User: The target is a Sen15 domain-containing tRNA-splicing endonuclease subunit from Phaffomycetaceae, and the starting design is a 64-residue minibinder.

Target: MSALHQVKQNLLFYSLWTDVKEVPLKEETVLSGIPKNHLLGDDEEEGNQGGVPAPIKPEFVLPIMLGEQLTPSRLSTVFEQLHSPKRLVAGVVNDDGTVVYYIVHNGIAKPKKN

Starting design: MSKPKLYIITLYVDDGDKRYRFSAVLGDKEAVEYLEKEYEKAPEKVKKRLKIFIKFLLKFLKEN

Co-folded model of the target and the binder:
């Protein structure tokens, strides 16, 4: 079973995301969906500001087998094709079938030149 | 270096009582070494997910 299918099933049946869809890109397919709850990083980004909870937004999920490569170039390409969201979720499938989720923040540029 | 951005990847673990955050710059060997030290002293409920995270980061380093 591919990482795509394993992560999709985990999102639907264990994490209970809604509106889970496959999003075909040039070189690979990712997922989109609406998390059941705010992701843990959301407290620092949205909740500090207004006192009014933000709606839970759709997120992208990049399914990855633990043994496959994820390079900065691959990430850059995926982010660009998704119109440069602030972050994506990496869904990593371990050898024992456990799916672990990581937040991958869209890259930090080093802005200065001298 | 100025073309490819630095990507930060973060593992959150919530064991019901405490929330843990482990971050690494992707491709950073020193970050992996730090996390290996954190693994040794991590609570049992955290160890499995942290181990998987370290394995993921290590495979990245070896294959890139």
């Amino acid at each position: 079973m591919s990482a795509l299918h394993q992560v999709k099933q985990n999102l639907l049946f264990y994490s209970l995301w809604t509106d889970v869809k496959e999003v075909p890109l040039k070189e690979e397919t990712v997922l989109s969906g609406i998390p059941k709850n705010h992701l843990l990083g959301d407290d620092e980004e949205e909740g500090n500001q207004g006192g009014v909870p933000a709606p839970i937004k759709p997120e992208f999920v990049l399914p990855i087998m633990l043994g496959e490569q994820l390079t900065p170039s691959r990430l850059s390409t995926v982010f660009e094709q998704l119109h440069s969201p602030k972050r994506l979720v990496a869904g990593v499938v371990n050898d024992d079938g456990t799916v672990v989720y990581y937040i991958v923040h869209n890259g930090i540029a080093k802005p200065k030149k001298n | 270096m100025s073309k490819p951005k630095l990507y930060i990847i973060t593992l959150y673990v919530d064991d019901g009582d405490k929330r843990y955050r482990f971050s690494a710059v992707l491709g950073d060997k020193e970050a992996v070494e730090y996390l290996e030290k954190e693994y040794e002293k991590a609570p049992e409920k955290v160890k499995k997910r942290l181990k998987i995270f370290i394995k993921f980061l290590l495979k990245f380093l070896k294959e890139n």

How does the binder sit?

Reply: Its first strand pairs with a target strand, Ile8 and Thr10 making backbone hydrogen bonds to target His105 and Ile103. Its second helix lays Phe53, Phe56 and Phe60 across a largely hydrophobic patch around target Tyr102 and Leu70. Binder Arg19 and Arg21 form salt bridges with target Asp43 and Glu44. All structures and binding outcomes here are computed, with nothing measured.

User: Binder Glu63, on the second helix, rests against target Gln69. Does E63N cost any binding?

Reply: No, predicted binding holds. The shorter, neutral asparagine still meets target Gln69, so the charge seems dispensable here. The starting design remains the current lead.

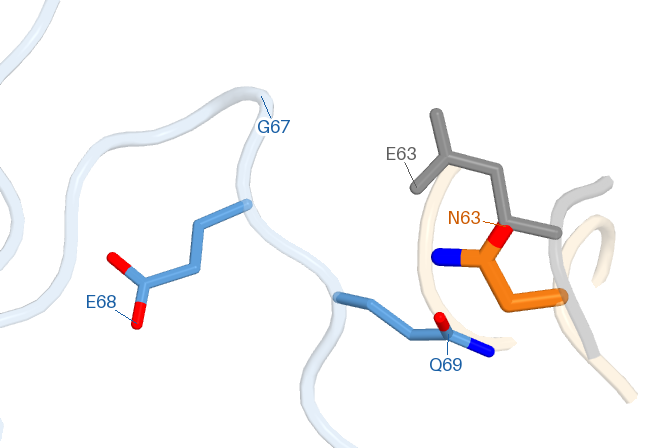
E63N near target Gly67, Glu68 and Gln69, with the old side chain gray, the new one orange and target residues blue. Dashes in these pictures mark polar contacts in a single prediction; a bond that most other predictions lack is treated as absent in the text.

User: Binder Lys59, one turn back, touches target Gly67. Would K59N disrupt binding?

Reply: No, modelled binding looks undisturbed. Asparagine keeps that contact and hydrogen-bonds to the backbone of target Glu68, while binder Phe56 loses target Leu66. These changes may cancel, and the lead stays.

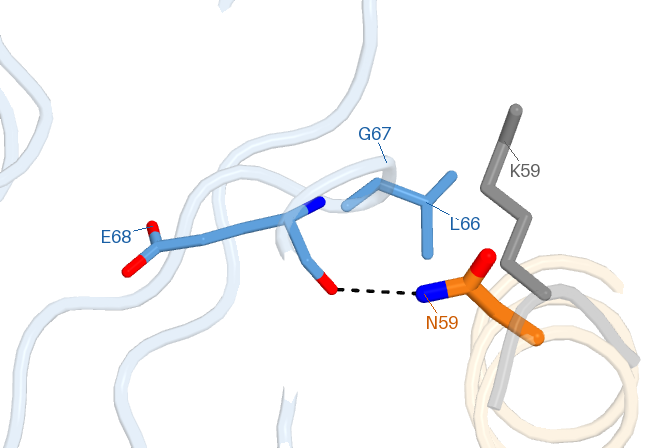
K59N beside target Leu66, Gly67 and Glu68.

User: Binder Phe53 packs against target Tyr102 and hydrogen-bonds to it through the backbone. Does F53W enhance binding?

Reply: No, it reduces predicted binding. Tryptophan keeps both interactions, but binder Tyr12 loses target Ile103 as other contacts shift. The larger ring may unsettle the fit, though the contacts give no clear cause.

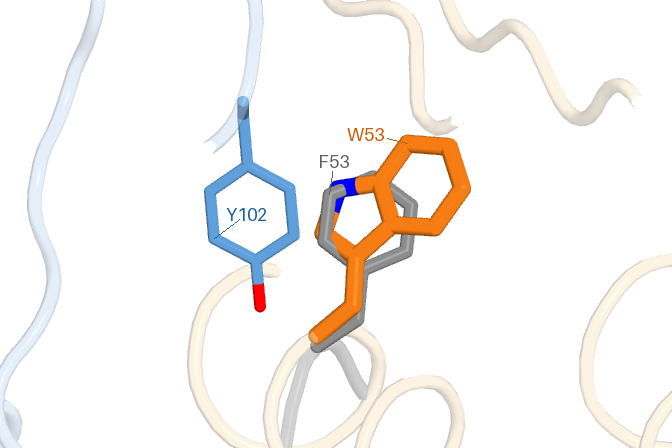
F53W beside target Tyr102.

User: Binder Tyr7, just before the first strand, touches target Pro72, Leu75, Phe79, Asn106 and Gly107, and hydrogen-bonds to the Ser76 backbone. If built, would Y7P beat the current lead?

Reply: Probably not; they are predicted to be even. Proline reaches only target Leu75 and Val104, and binder Leu6 loses its backbone bond to target Ile108. New contacts, including binder Thr10 bonding to target His105, may compensate.

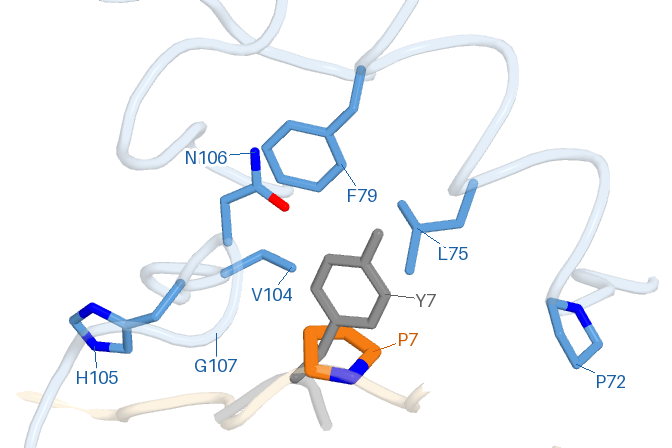
Y7P among target Pro72, Leu75, Phe79 and Val104 through Gly107.

User: Binder Ile8 pairs with and packs against target His105, and binder Lys59 touches target Gly67. Is I8E/K59G predicted to be the better binder?

Reply: No, it is predicted to be comparable. Glutamate preserves the pairing, which uses backbone atoms, and the packing. Glycine makes no lasting contact, again suggesting that Lys59 contributes little.

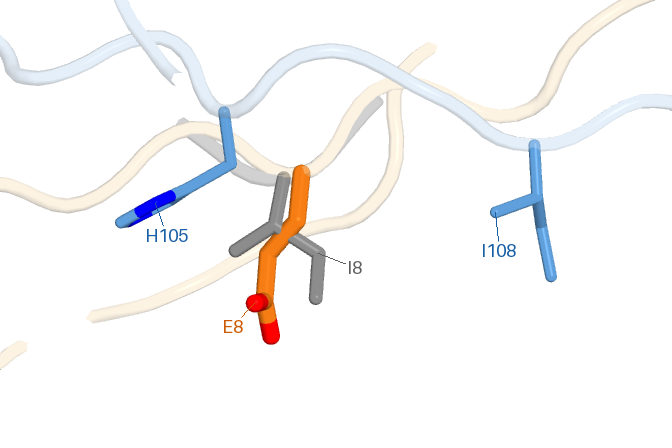
I8E beside target His105 and Ile108.

User: Binder Tyr7 lies by target Pro72, Leu75 and Phe79, and binder Ile52, on the second helix, touches target Asn94 and Val100. How does Y7F/I52L affect the thermodynamic favourability of binding?

Reply: It is predicted to go up, and this variant becomes the current lead. Phe7 gives up the hydrogen bond but adds packing against target Ser76 and Val104. Leu52 keeps only target Asn94, and binder Lys55 gains a salt bridge to target Asp95. A plain ring may suit the greasy site around position 7, but neither mutation can take the credit alone.

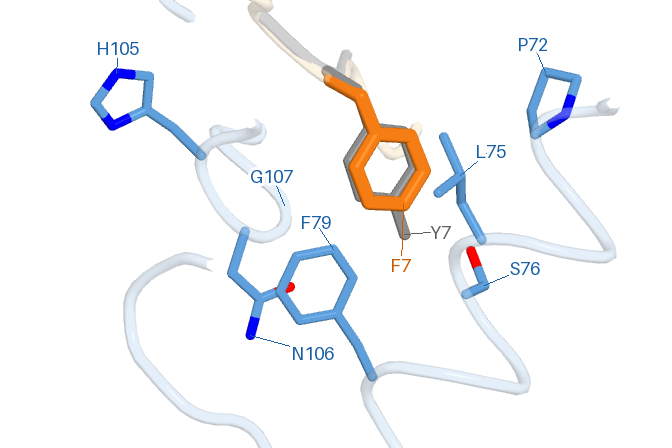
Y7F among target Pro72, Leu75, Ser76, Phe79 and His105 through Gly107.

User: Binder Leu52 now touches target Asn94. Does L52R cost anything?

Reply: No cost is predicted, and no gain. Arginine keeps that contact and forms a salt bridge with target Asp96. If the bridge is exposed, competing water could explain why it adds so little. Leu52 stays.

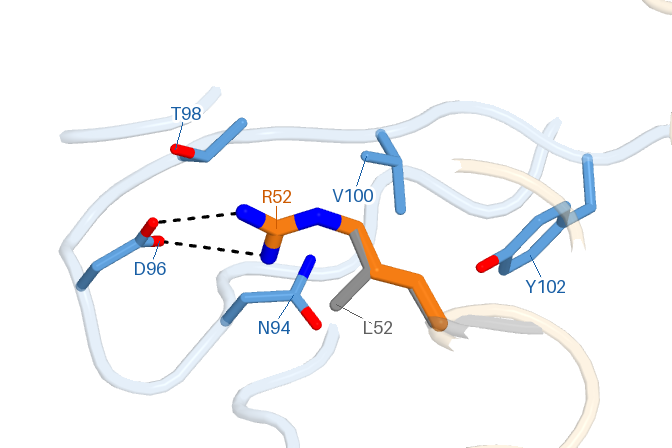
L52R near target Asn94, Asp96, Thr98, Val100 and Tyr102.

User: Binder Phe53 sits against target Tyr102, while the binder's terminal Asn64 only grazes target Pro72. Would F53R/N64Y disrupt binding?

Reply: Yes, predicted binding is severely disrupted. The binder no longer settles into a reliable position, so new contacts cannot be read. Putting a charge in place of a packed ring is a plausible cause, but N64Y could contribute.

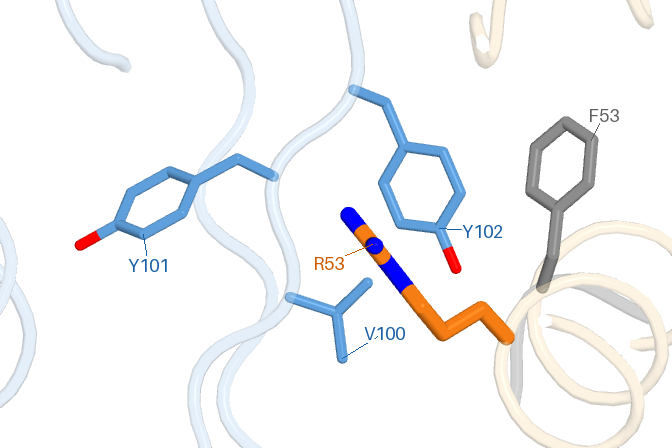
F53R with target Val100, Tyr101 and Tyr102.

User: Binder Leu11, in the first strand, also packs against target Tyr102. Does L11M enhance binding?

Reply: No, predicted binding is unaltered. Methionine keeps the contact, and binder Arg49 picks up target Val100. One medium-sized hydrophobic side chain apparently serves as well as the other.

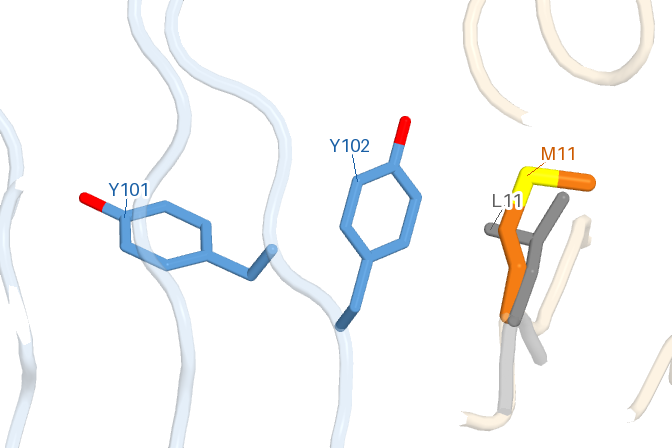
L11M beside target Tyr101 and Tyr102.

User: Binder Phe7 occupies the site by target Leu75 and Phe79, and binder Phe60 covers target Leu70, Thr71 and Pro72. Would F7Y/F60Y, if built, beat the current lead?

Reply: Probably not; the predictions are level. Tyr7 regains the bond to the target Ser76 backbone, while Tyr60 keeps only target Leu70. Restoring the hydroxyl brings no evident penalty in this pair, a caution against crediting the earlier gain to Y7F alone.

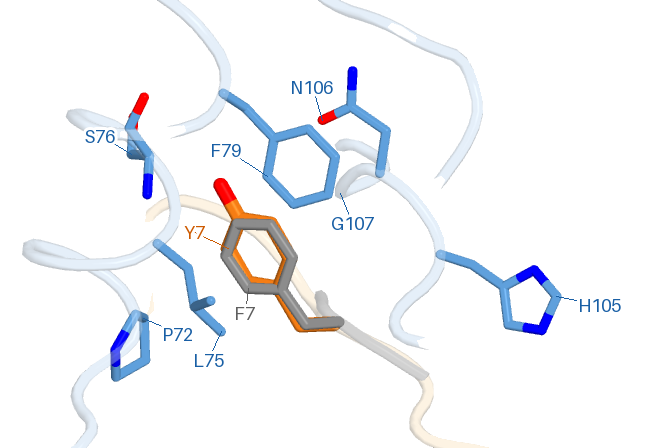
F7Y among target Pro72, Leu75, Ser76, Phe79 and His105 through Gly107.

User: In the binder's opening loop, Pro4 has no stable contact, while Leu6 makes a backbone bond to target Ile108 and touches Pro111. Is P4F/L6I predicted to bind better?

Reply: No, about equally. Both new side chains merely brush the target near Ile108, and the backbone bond disappears. This end of the binder seems to bear little load.

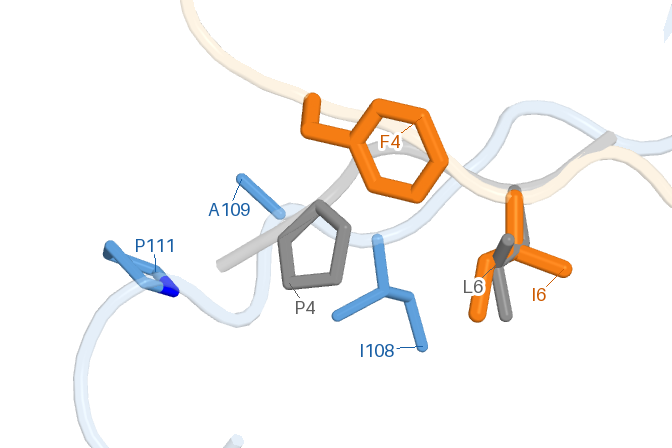
P4F/L6I near target Ile108, Ala109 and Pro111.

User: Binder Leu26, in a loop, grazes target Leu75, and binder Leu52 touches target Asn94. What does L26Y/L52D do to the favourability of binding?

Reply: It is unaffected in the prediction. Tyr26 packs against target Leu70 and bonds to its backbone, while Asp52 leaves target Asn94 and just skims Tyr102. Gain and loss may balance, or position 52 may simply be permissive, since arginine is tolerated too.

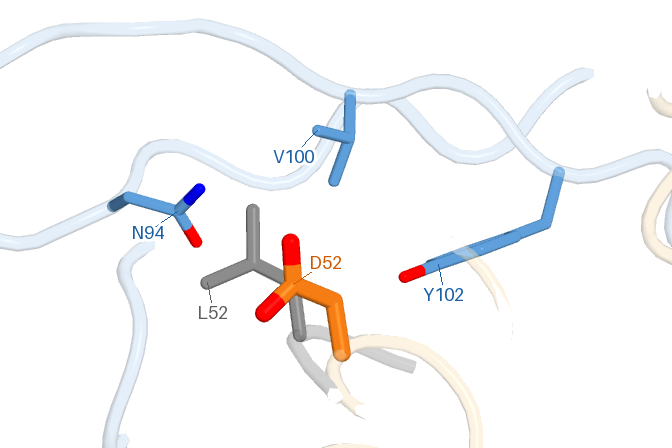
L52D near target Asn94, Val100 and Tyr102.

User: Binder Phe56 contacts target Ile64, Leu66, Leu70, Val92 and Tyr102, and binder Phe60 covers target Leu70 through Pro72. Does F56Y/F60Y cost any binding?

Reply: No, modelled binding holds, though the lead is unchanged. Tyr56 loses target Ile64 and Tyr102, and Tyr60 loses target Thr71. Both rings still cover target Leu70, which may preserve enough hydrophobic burial.

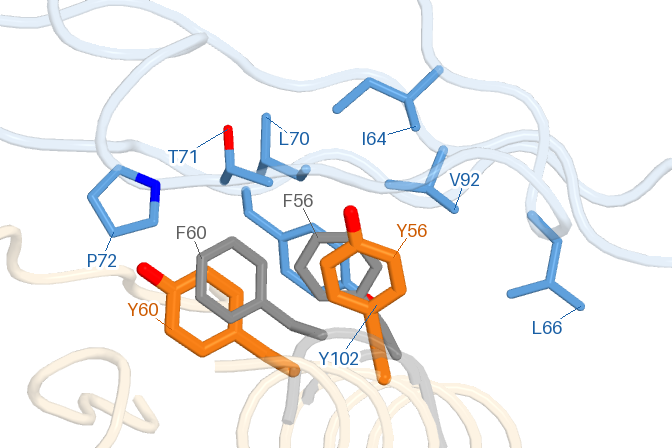
F56Y/F60Y by target Ile64, Leu66, Leu70, Thr71, Pro72, Val92 and Tyr102.

User: In the current lead, binder Arg19, on the second strand, only brushes target Leu40. Would R19Y disrupt binding?

Reply: No, predicted binding is undisturbed. Tyrosine's contact is just as faint. The starting salt bridge to target Asp43 is already absent in this lead, so there is probably little to lose.

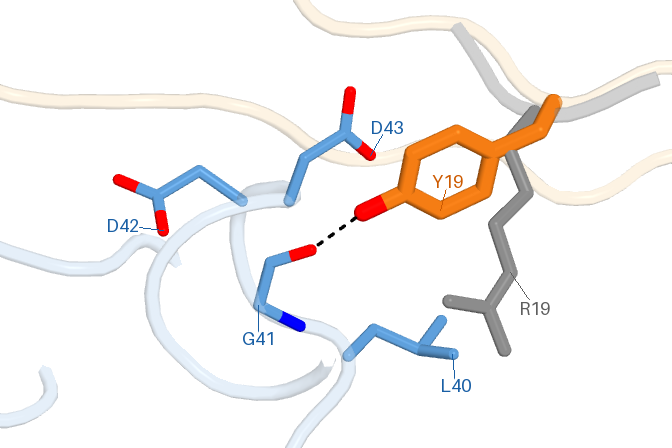
R19Y near target Leu40, Gly41, Asp42 and Asp43.

User: Binder Ile8 still pairs with and leans on target His105. Does I8T enhance binding?

Reply: Yes, it enhances predicted binding and joins the current lead. Threonine keeps target His105, adds backbone pairing with Gly107, and packs against Ala109 while hydrogen-bonding to its backbone. Like isoleucine, it is beta-branched and suits a strand, but it also offers a hydroxyl. That short polar group probably helps secure the neighbouring target loop in a way the longer glutamate does not.

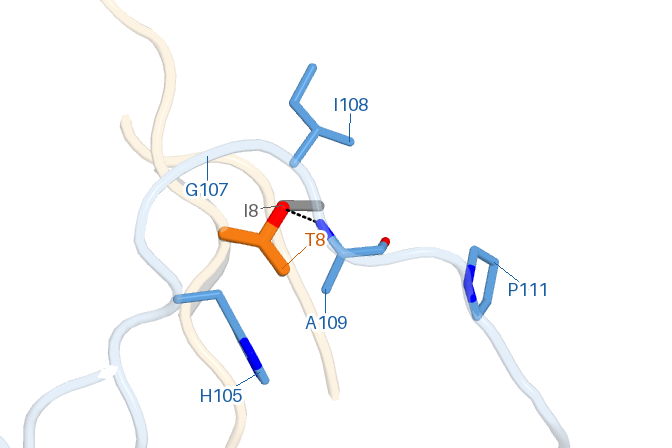
I8T beside target His105, Gly107, Ile108, Ala109 and Pro111.

User: Next along the strand, binder Ile9 packs against target Tyr102 and Val104. Would an I9Y variant beat the current lead?

Reply: Probably not; it is predicted to fall far short. Tyrosine keeps target Val104 but trades Tyr102 for Leu70 and Leu75. Binder Phe56 loses target Leu70, and binder Phe60 loses target Thr71. The bulky ring appears to crowd the space where the helix docks.

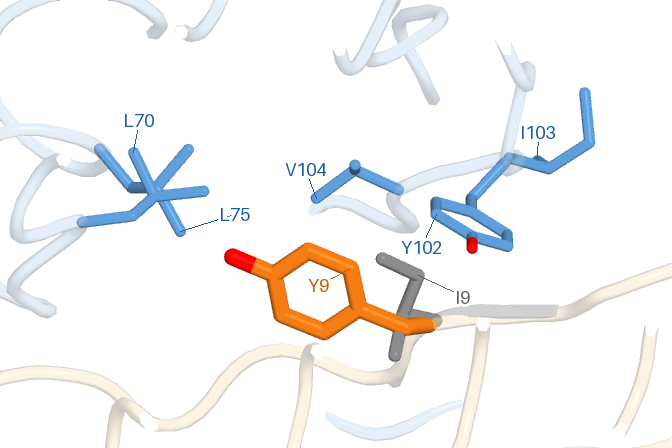
I9Y among target Leu70, Leu75, Tyr102, Ile103 and Val104.

User: Binder Phe53 still rests on target Tyr102. Is F53Q predicted to be the better binder?

Reply: No, it is predicted to be worse. Glutamine retains the backbone hydrogen bond but packs against target Val100 instead. Binder Leu52 and Lys55 lose their contacts, including the bridge to target Asp95. Since tryptophan also falls short, this position seems to need both phenylalanine's nonpolar ring and its size.

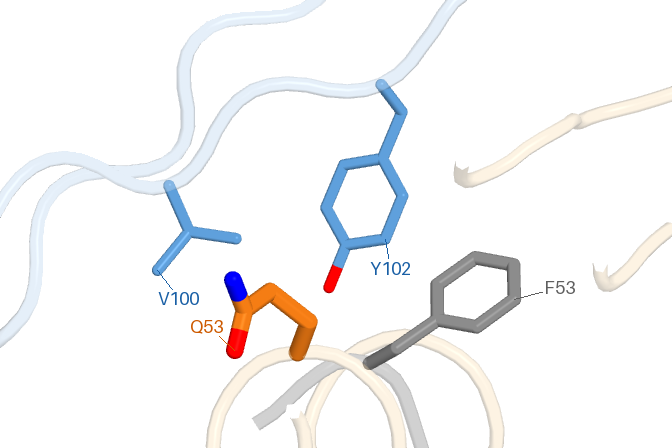
F53Q beside target Val100 and Tyr102.

User: Binder Leu6 touches target Ile108, and binder Phe7 contacts target Pro72, Leu75, Ser76, Phe79 and Asn106. How does L6Q/F7V affect the favourability of binding?

Reply: It goes down in the prediction. Gln6 keeps target Ile108, but Val7 reaches only target Leu75. Lost ring packing is a reasonable suspect, though L6Q is not tested separately, and proline at position 7 is tolerated in the starting design.

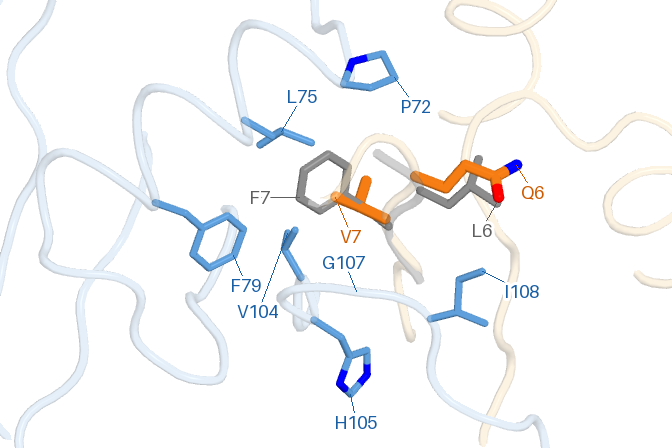
L6Q/F7V near target Pro72, Leu75, Phe79, Val104, His105, Gly107 and Ile108.

User: In the current lead, binder Glu63 touches target Gln69 and hydrogen-bonds to the Leu70 backbone. Does E63N cost anything in this setting?

Reply: No, it gains predicted binding and is carried forward. Asn63 replaces those contacts with a hydrogen bond to target Gln69 involving the backbone. Removing a negative charge near target Glu68 may help, but the same mutation is neutral in the starting design. Its benefit seems to depend on the other changes, and the contacts do not show why.

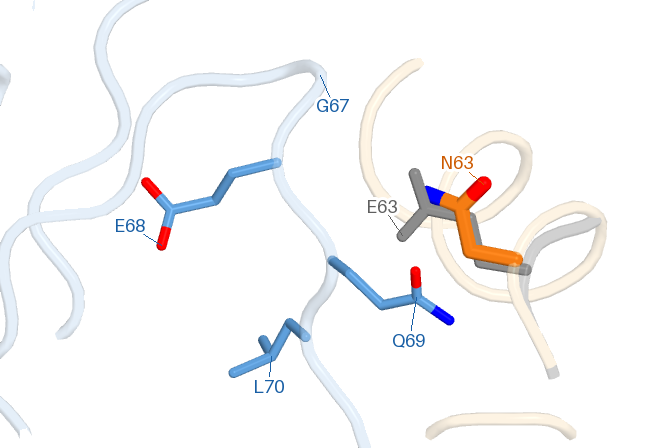
E63N beside target Gly67, Glu68, Gln69 and Leu70.

User: Which design comes out best overall?

Reply: The variant carrying Y7F/I8T/I52L/E63N. It is predicted to bind far better than the starting design, with a confidently modelled interface.

Final design: MSKPKLFTITLYVDDGDKRYRFSAVLGDKEAVEYLEKEYEKAPEKVKKRLKLFIKFLLKFLKNN

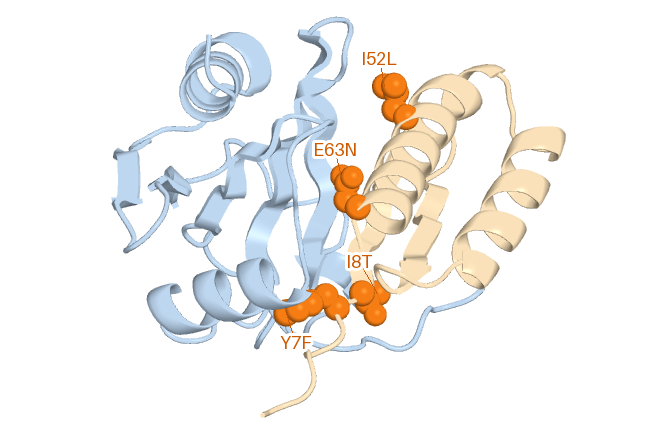
The final complex, with the target pale blue, the binder pale orange and side chains that differ from the start as orange spheres.

User: What does this target want from a binder?

Reply: The predictions favour a strand paired along target Ile103 to Gly107, with a hydrophobic helix face beside it. On the binder's strand, they favour threonine at position 8 to hydrogen-bond with the target loop, a compact hydrophobic residue at 9 against target Tyr102 and Val104, and leucine or methionine at 11. An aromatic ring at binder position 7 fits the site around target Leu75 and Phe79, although the evidence that it is required is mixed.

On the binder's helix, they favour phenylalanine at 53 against target Tyr102, and rings at 56 and 60 over target Leu70, where tyrosine is also tolerated. Neutral asparagine at 63 helps once the other mutations are present. Binder positions 4, 19, 52 and 59 look permissive, and an extra salt bridge or hydrogen bond at the edge does not reliably improve predicted binding.

The changes to avoid, by these predictions, are a bulky ring at binder position 9, a larger or polar replacement for Phe53, and shrinking Phe7 to valine together with a polar residue at 6.